The target was the crossover junction endodeoxyribonuclease RuvC, modelled with this sequence: MRVMGVDPGLTRCGLSVVENGRGSQVVALDVDVVRTPSDAPVSKRLLAVSDVVEHWLDAHHPDVMAIERVFSQQNVSTVMGTAQAGGVIALAAARRGIDVHFHTPSEVKAAVTGNGAANKAQVTAMVTRILALQAKPTPADAADALALAICHCWRAPMIARMAEAEALGARHRQAYRAKVAGEVKATR

The starting design was a 66-residue helical minibinder: MRATNPEVQRIFAGGLGERAKRELRARFSEDDKRELRADLERLAASGRARDVLRLAFLNRVLAAIE

In silico complex, binder last:
Amino acid sequence: MRVMGVDPGLTRCGLSVVENGRGSQVVALDVDVVRTPSDAPVSKRLLAVSDVVEHWLDAHHPDVMAIERVFSQQNVSTVMGTAQAGGVIALAAARRGIDVHFHTPSEVKAAVTGNGAANKAQVTAMVTRILALQAKPTPADAADALALAICHCWRAPMIARMAEAEALGARHRQAYRAKVAGEVKATR
Amino acid sequence: MRATNPEVQRIFAGGLGERAKRELRARFSEDDKRELRADLERLAASGRARDVLRLAFLNRVLAAIE
Repeated sequence: MRVMGVDPGLTRCGLSVVENGRGSQVVALDVDVVRTPSDAPVSKRLLAVSDVVEHWLDAHHPDVMAIERVFSQQNVSTVMGTAQAGGVIALAAARRGIDVHFHTPSEVKAAVTGNGAANKAQVTAMVTRILALQAKPTPADAADALALAICHCWRAPMIARMAEAEALGARHRQAYRAKVAGEVKATR
Repeated sequence: MRATNPEVQRIFAGGLGERAKRELRARFSEDDKRELRADLERLAASGRARDVLRLAFLNRVLAAIE
């Protein structure tokens, strides 16, 4: 499975593409950090991020997109920009029929380090090891985007099983309701 | 033959069995290997994330053709 990871933001947007290998192995195919000028209008910054994301979707043809869920209690203006970028990015994937999954920062950290409270250095060190890289990827936003895609590659089998179980349960509930409705209708 | 050539990536993506290694070895001259080693040194100095990914890929290519 090929996963495109997007760590959304107006100032710095991390992009990655990671693919499952054999067993638990993963291979990174691409990574970058998109920057937009802080003095540009928000609409033009969103357009710039959107254009790069669309180019990557068309170049890499990922099976799914993983987006880091916005979760902050401290930086309201930054959270707003991140949420706007996340929405634009999710829409670009949806227009192409590509499923979008969200992951929290703690979930990503837990997946790659075993510690949901890991710091950036710990995440970067584990990403470097997991991907068998010769050096730490810089800037740290690149390592974060890689970690996000790795997280999804490893969590996808569980996510698929949970979705299957929910779909089966929904069909059973619908079949039962239709049966009951038909029985009521027949007694009239 | 340059290691960045898309054909090299296609051969590598098809699995790295002995046939694929022989094909890669046949396409890389001693001059090509010298250029590959120079590219590895340049990329090792960079630290940029995309260059780190390229470094990892090119090291795998070098290992396959030696």

The site on RuvC centred on a strand running from V27 to D32, where hydrophobic side chains lay alongside the acidic D30 and D32. Nearby were a loop from A132 to T138, the helical residues L131 and L146, and a polar patch of R2, E19 and N20. All structures and binding outcomes here were computed predictions, and none was measured.

## Step 1: A49→S and R60→K

With the starting sequence as the working design and baseline, A49→S and R60→K together lowered predicted affinity. Both sat in the binder's fourth helix, where the first added a hydroxyl and the second exchanged one positive side chain for another. Neither the starting design nor this variant could be placed reliably on RuvC, so no contacts explained the loss. The pair was dropped.

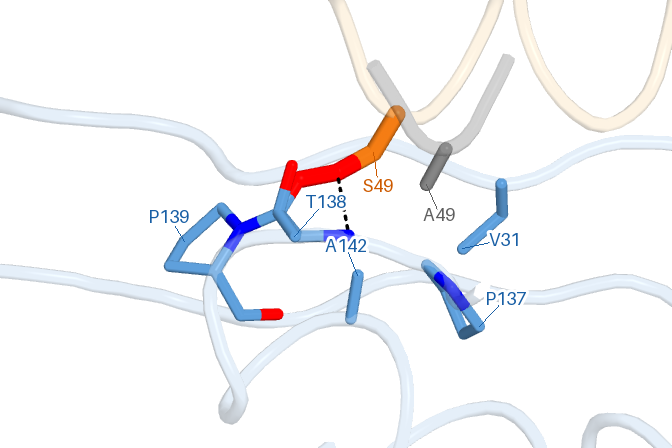
A49→S is shown near target V31, P137 and T138, with the old side chain in gray, the new one in orange and target residues in blue. Only one of the repeated predictions is pictured each time, with dashes for its possible hydrogen bonds; the text counts only contacts that most of the models share.

## Step 2: R50→L

R50→L, also in the fourth helix, was predicted to weaken binding. It replaced a long, positively charged side chain with a hydrophobic one unable to form salt bridges. The charge may have been useful, but the binding mode was uncertain both before and after. The working design kept R50.

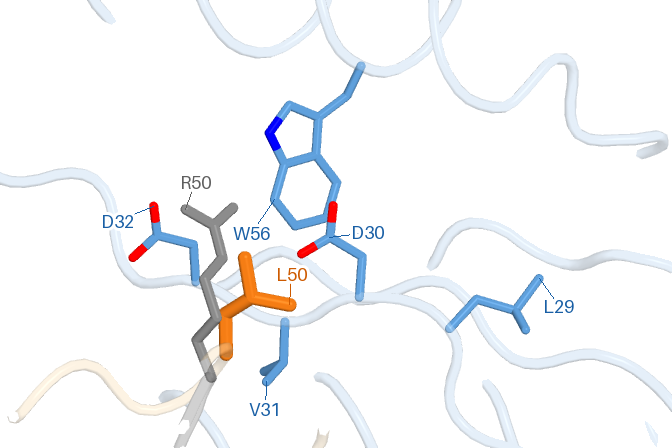
R50→L is shown with target L29, D30, V31, D32 and W56.

## Step 3: R60→L

The modelled effect of R60→L was reduced target engagement relative to the working design. Unlike the earlier lysine, leucine removed the positive charge at this position, and it was tested alone. That suggested some value in the arginine, although without a dependable pose no partner could be assigned to it. R60 stayed.

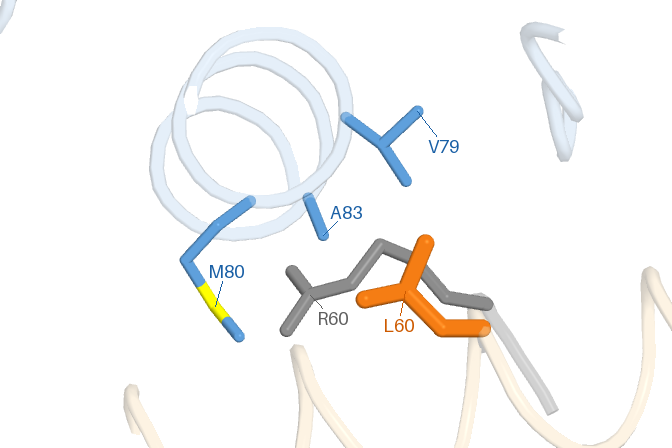
R60→L is shown near target V79, M80 and A83, with the old binder laid onto the new pose.

## Step 4: A49→E and L55→A

The variant carrying A49→E and L55→A was predicted to bind less tightly than the working design. The fourth helix gained a negative charge at one position and lost most of a hydrophobic side chain at another. Its placement remained unresolved, and either mutation could have caused the decline. Neither was kept.

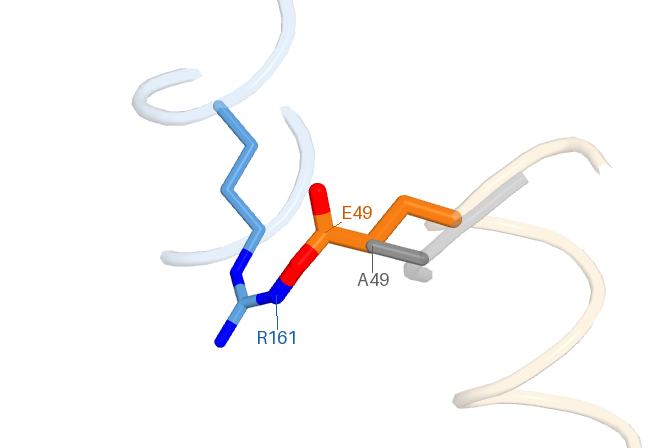
A49→E is shown near target R161, with the old binder superimposed on the new pose.

## Step 5: A49→D and R50→M

The computed verdict on A49→D with R50→M was a probable loss in affinity. Adding an acid and removing the neighbouring arginine made this end of the fourth helix more negative. The result echoed the earlier losses involving these positions, but there were still no trustworthy contacts to explain it. Both mutations were discarded.

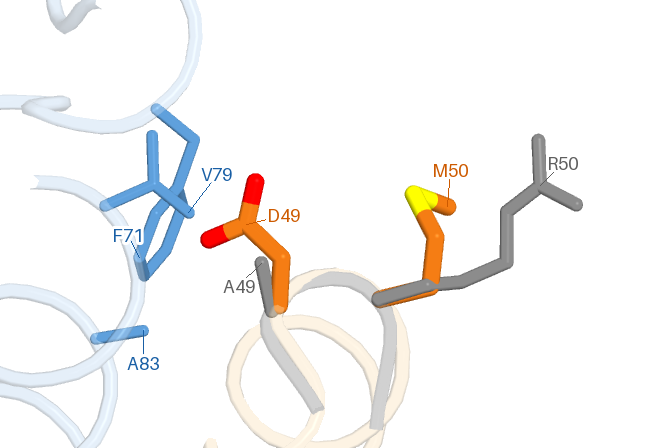
A49→D and R50→M are shown near target F71, V79 and A83, with the old binder overlaid on the new pose.

## Step 6: L53→K and N59→H

Against the working design, L53→K with N59→H lowered predicted affinity. Within the fourth helix, a hydrophobic side chain became charged and an amide became an imidazole ring. No convincing complex emerged, and the two effects could not be separated. The working design was unchanged.

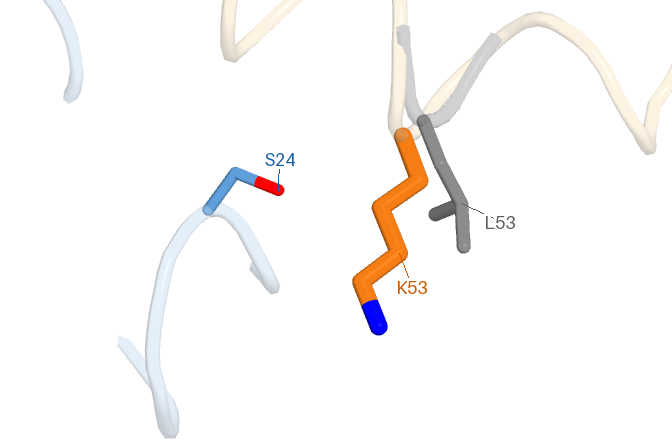
L53→K is shown near target S24, with the old binder laid onto the new pose.

## Step 7: D32→E and V52→P

The binder mutations D32→E and V52→P were predicted to weaken binding. The first lengthened an acidic side chain in the third helix, and the second put proline into the fourth. Proline lacks the backbone amide hydrogen used in helical hydrogen bonds, which made it a plausible cause. However, it was not tested alone and the pose stayed uncertain. The pair was set aside.

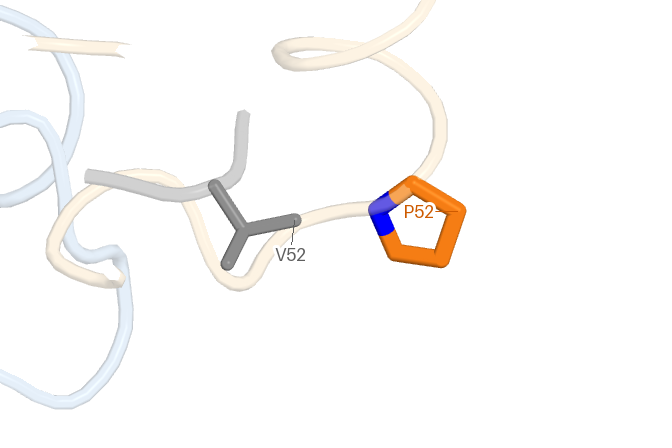
V52→P is shown with the old binder superimposed on the new pose and no target residue close enough to draw.

## Step 8: L53→V

L53→V improved predicted target engagement relative to the working design. With leucine, the binder had no well-defined position on RuvC. With valine it had one, and V53 nestled against target A28, L29, D30 and V31 on the strand and L146 in a helix.

Valine is hydrophobic like leucine, but shorter and branched closer to the backbone. A reasonable inference was that a compact nonpolar side chain let the fourth helix sit close to the strand, as the longer leucine and lysine may not have done. V53 was carried forward in the new working design.

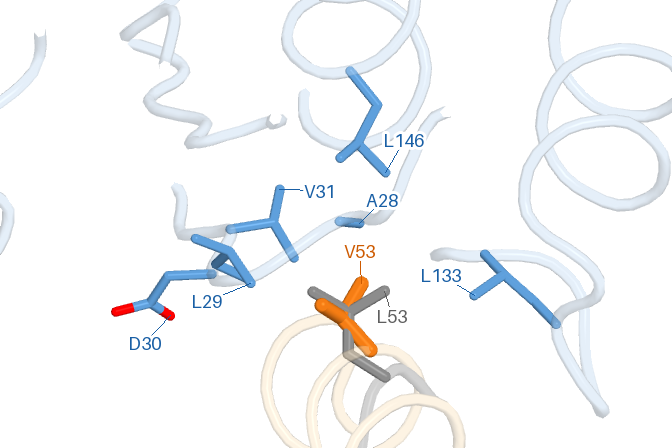
L53→V is shown among target A28, L29, D30, V31, L133 and L146.

## Step 9: R10→Q

The R10→Q variant was predicted to bind about as tightly as the working design. In the binder's first helix, R10 only grazed target R2 and H61, and glutamine kept just a faint contact with R2. Removing a positive charge near another arginine could relieve repulsion, but this position was apparently too peripheral for that to matter. R10 was retained.

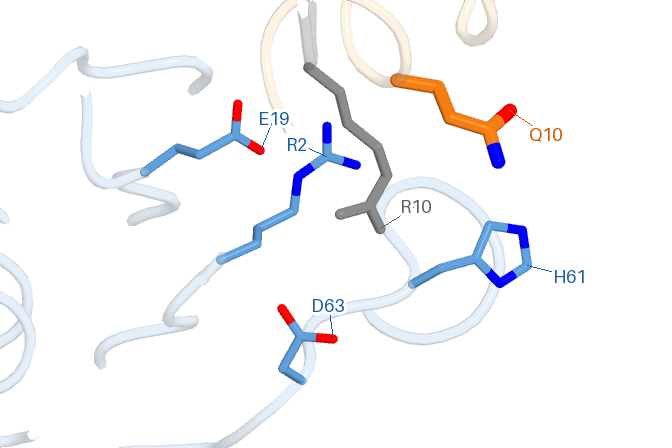
R10→Q is shown with target R2, E19, H61 and D63.

## Step 10: A13→S

Judging from the model, A13→S probably made no real difference to affinity. This first-helix alanine brushed target E19 and N20, whereas serine formed a hydrogen bond to E19. Elsewhere, binder R50 lost its packing against target V31. The changes may have offset each other, or the new bond may have offered little over bonding to water. The mutation was not adopted.

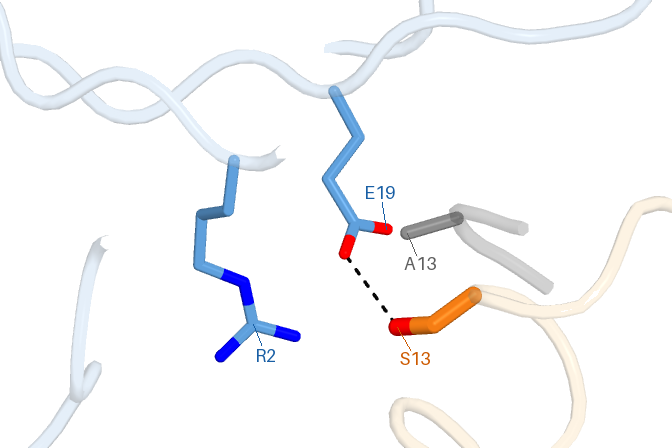
A13→S is shown near target R2 and E19, with the old binder overlaid on the new pose.

## Step 11: R60→E

With the working design as the baseline, R60→E lowered predicted affinity. Arginine had rested against target V27, while the shorter, negatively charged glutamate found no consistent partner. Binder R50 also lost its packing against target D30, as did binder V53 against target L29.

New hydrogen bonds from the backbones of binder G47 and A49 to target T138 did not compensate. Since leucine had also fared poorly at position 60, arginine's combination of reach and polar tip may have been what suited it. R60 stayed.

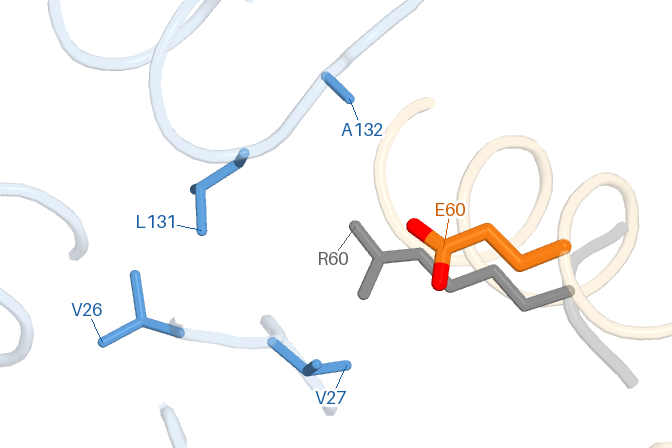
R60→E is shown with target V26, V27, L131 and A132.

## Step 12: F57→A

F57→A was predicted to weaken binding. The aromatic ring had extended from the fourth helix to cover target V27 and L29, and alanine made no lasting contact with RuvC. The likely cost was the loss of buried hydrophobic surface.

Binder G47 and A49 again gained backbone hydrogen bonds to target T138, with A49 also packing against it, while binder R50 lost its packing against target D30. Once more, added contacts at the loop did not make up for losses at the strand. F57 was kept.

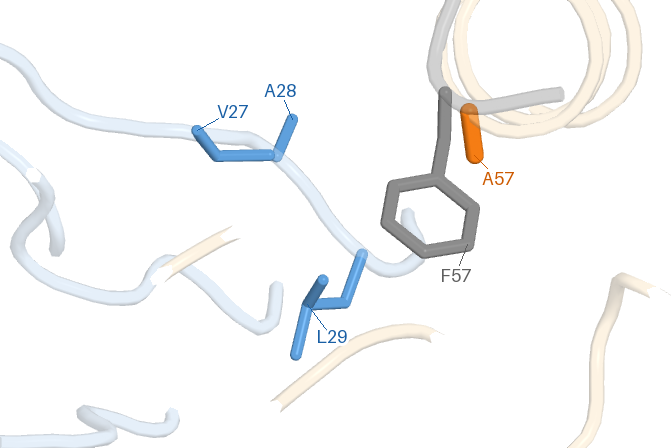
F57→A is shown with target V27, A28 and L29.

## Step 13: P6→K

After P6→K, modelled target engagement was comparable to that of the working design. Proline in the first helix had no persistent target contact, whereas the longer lysine reached target H61. Binder R50 again lost its packing against target D30, which suggested that this loss alone need not lower predicted affinity. With no net benefit, the mutation was left out.

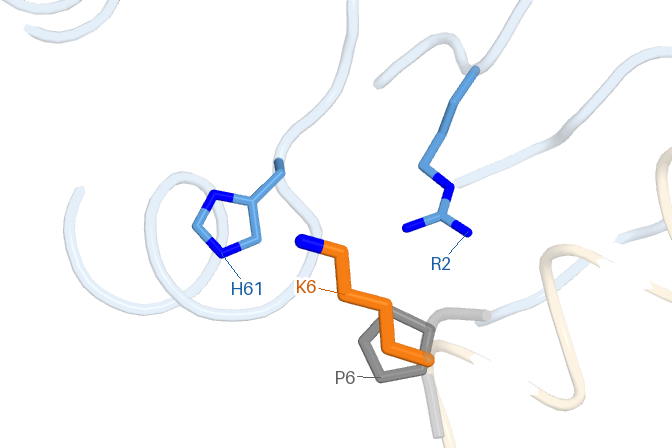
P6→K is shown near target R2 and H61.

## Step 14: R50→E

The R50→E variant was predicted to bind far less tightly than the working design. R50 had lain against target D30 and V31 and formed salt bridges with target D30 and D32. With glutamate there, the binder could no longer be placed reliably at all.

The charge reversal presumably turned attraction to the acidic pair into repulsion. The earlier losses with neutral leucine and methionine were consistent with a need for positive charge, although both arose before a pose was established and methionine came with another mutation. R50 remained.

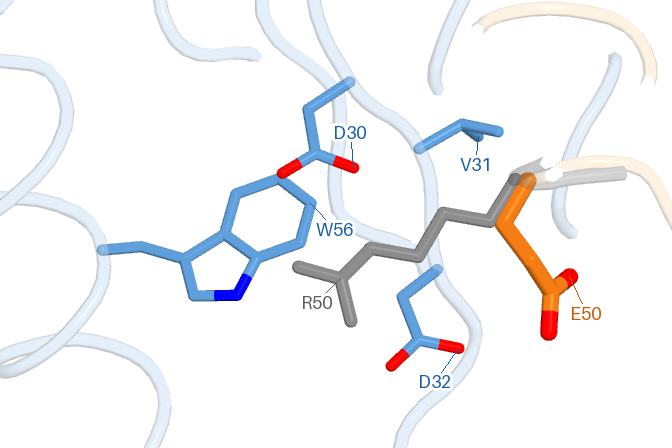
R50→E is shown with target D30, V31, D32 and W56.

## Step 15: F12→V and V52→I

The prediction for F12→V with V52→I pointed to a large gain in affinity. In the first helix, F12 had made no stable target contact, but the smaller valine settled against target V27. In the fourth, I52 touched target L133 and A135 just as valine had, now with an extra carbon. Binder A56 also gained packing against target L133, while binder R50 and R60 lost theirs against target V31 and V27, respectively.

Valine may have fitted the strand better than the bulky ring, and isoleucine may have filled the space beside the loop more fully. Neither was tested alone, so the credit belonged to the pair. Both were carried forward.

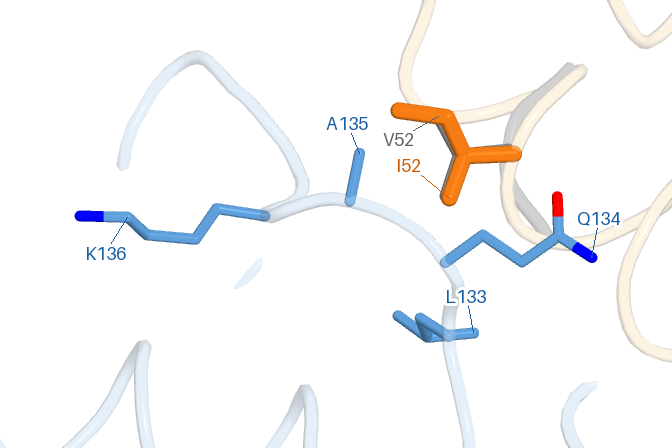
V52→I is shown with target L133, Q134, A135 and K136.

## The resulting design

The best design overall combined F12→V, V52→I and L53→V. It had a confidently modelled interface and was predicted to bind far better than the starting design.

Its sequence was: MRATNPEVQRIVAGGLGERAKRELRARFSEDDKRELRADLERLAASGRARDIVRLAFLNRVLAAIE

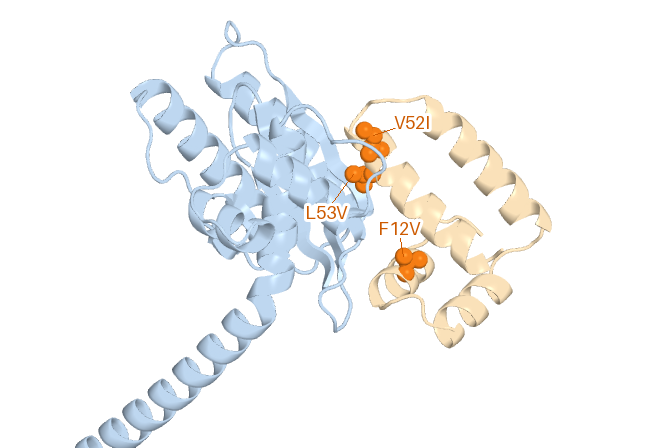
The whole final complex is shown with RuvC in pale blue, the binder in pale orange and the side chains changed by F12→V, V52→I and L53→V as orange spheres.

## What the predictions favored

The binder's fourth helix carried most of the interface. The predictions favored a compact hydrophobic residue at position 53, against the target strand and L146, and a large hydrophobic one such as phenylalanine at 57, over target V27 and L29. They favored arginine at 50, facing target D30 and D32, with binder R54 adding a salt bridge to D30. Arginine was also preferred at 60, where it ended up hydrogen-bonded to the backbone of target L131.

Around this core, binder A49, I52, L55 and A56 laid nonpolar side chains along the target loop between L133 and P137. From the first helix, V12 met target V27, Q9 hydrogen-bonded to target R2, and the backbone of A13 bonded to that of target G21. Of these surrounding residues, V12 and I52 were favored as a pair, while the evidence for the rest came mainly from the modelled structure.

The predictions argued against acidic or leucine replacements at 50 and 60, against trimming 57 to alanine, and against the longer leucine at 53. Lysine at 53, proline at 52 and polar or acidic residues at 49 were also suspect, though each was tested only alongside another mutation. Polar substitutions at 6, 10 and 13 brought no clear benefit. Overall, the models favored closely fitted hydrophobic side chains along the target's strand and loop, with positive charge opposite its acidic pair.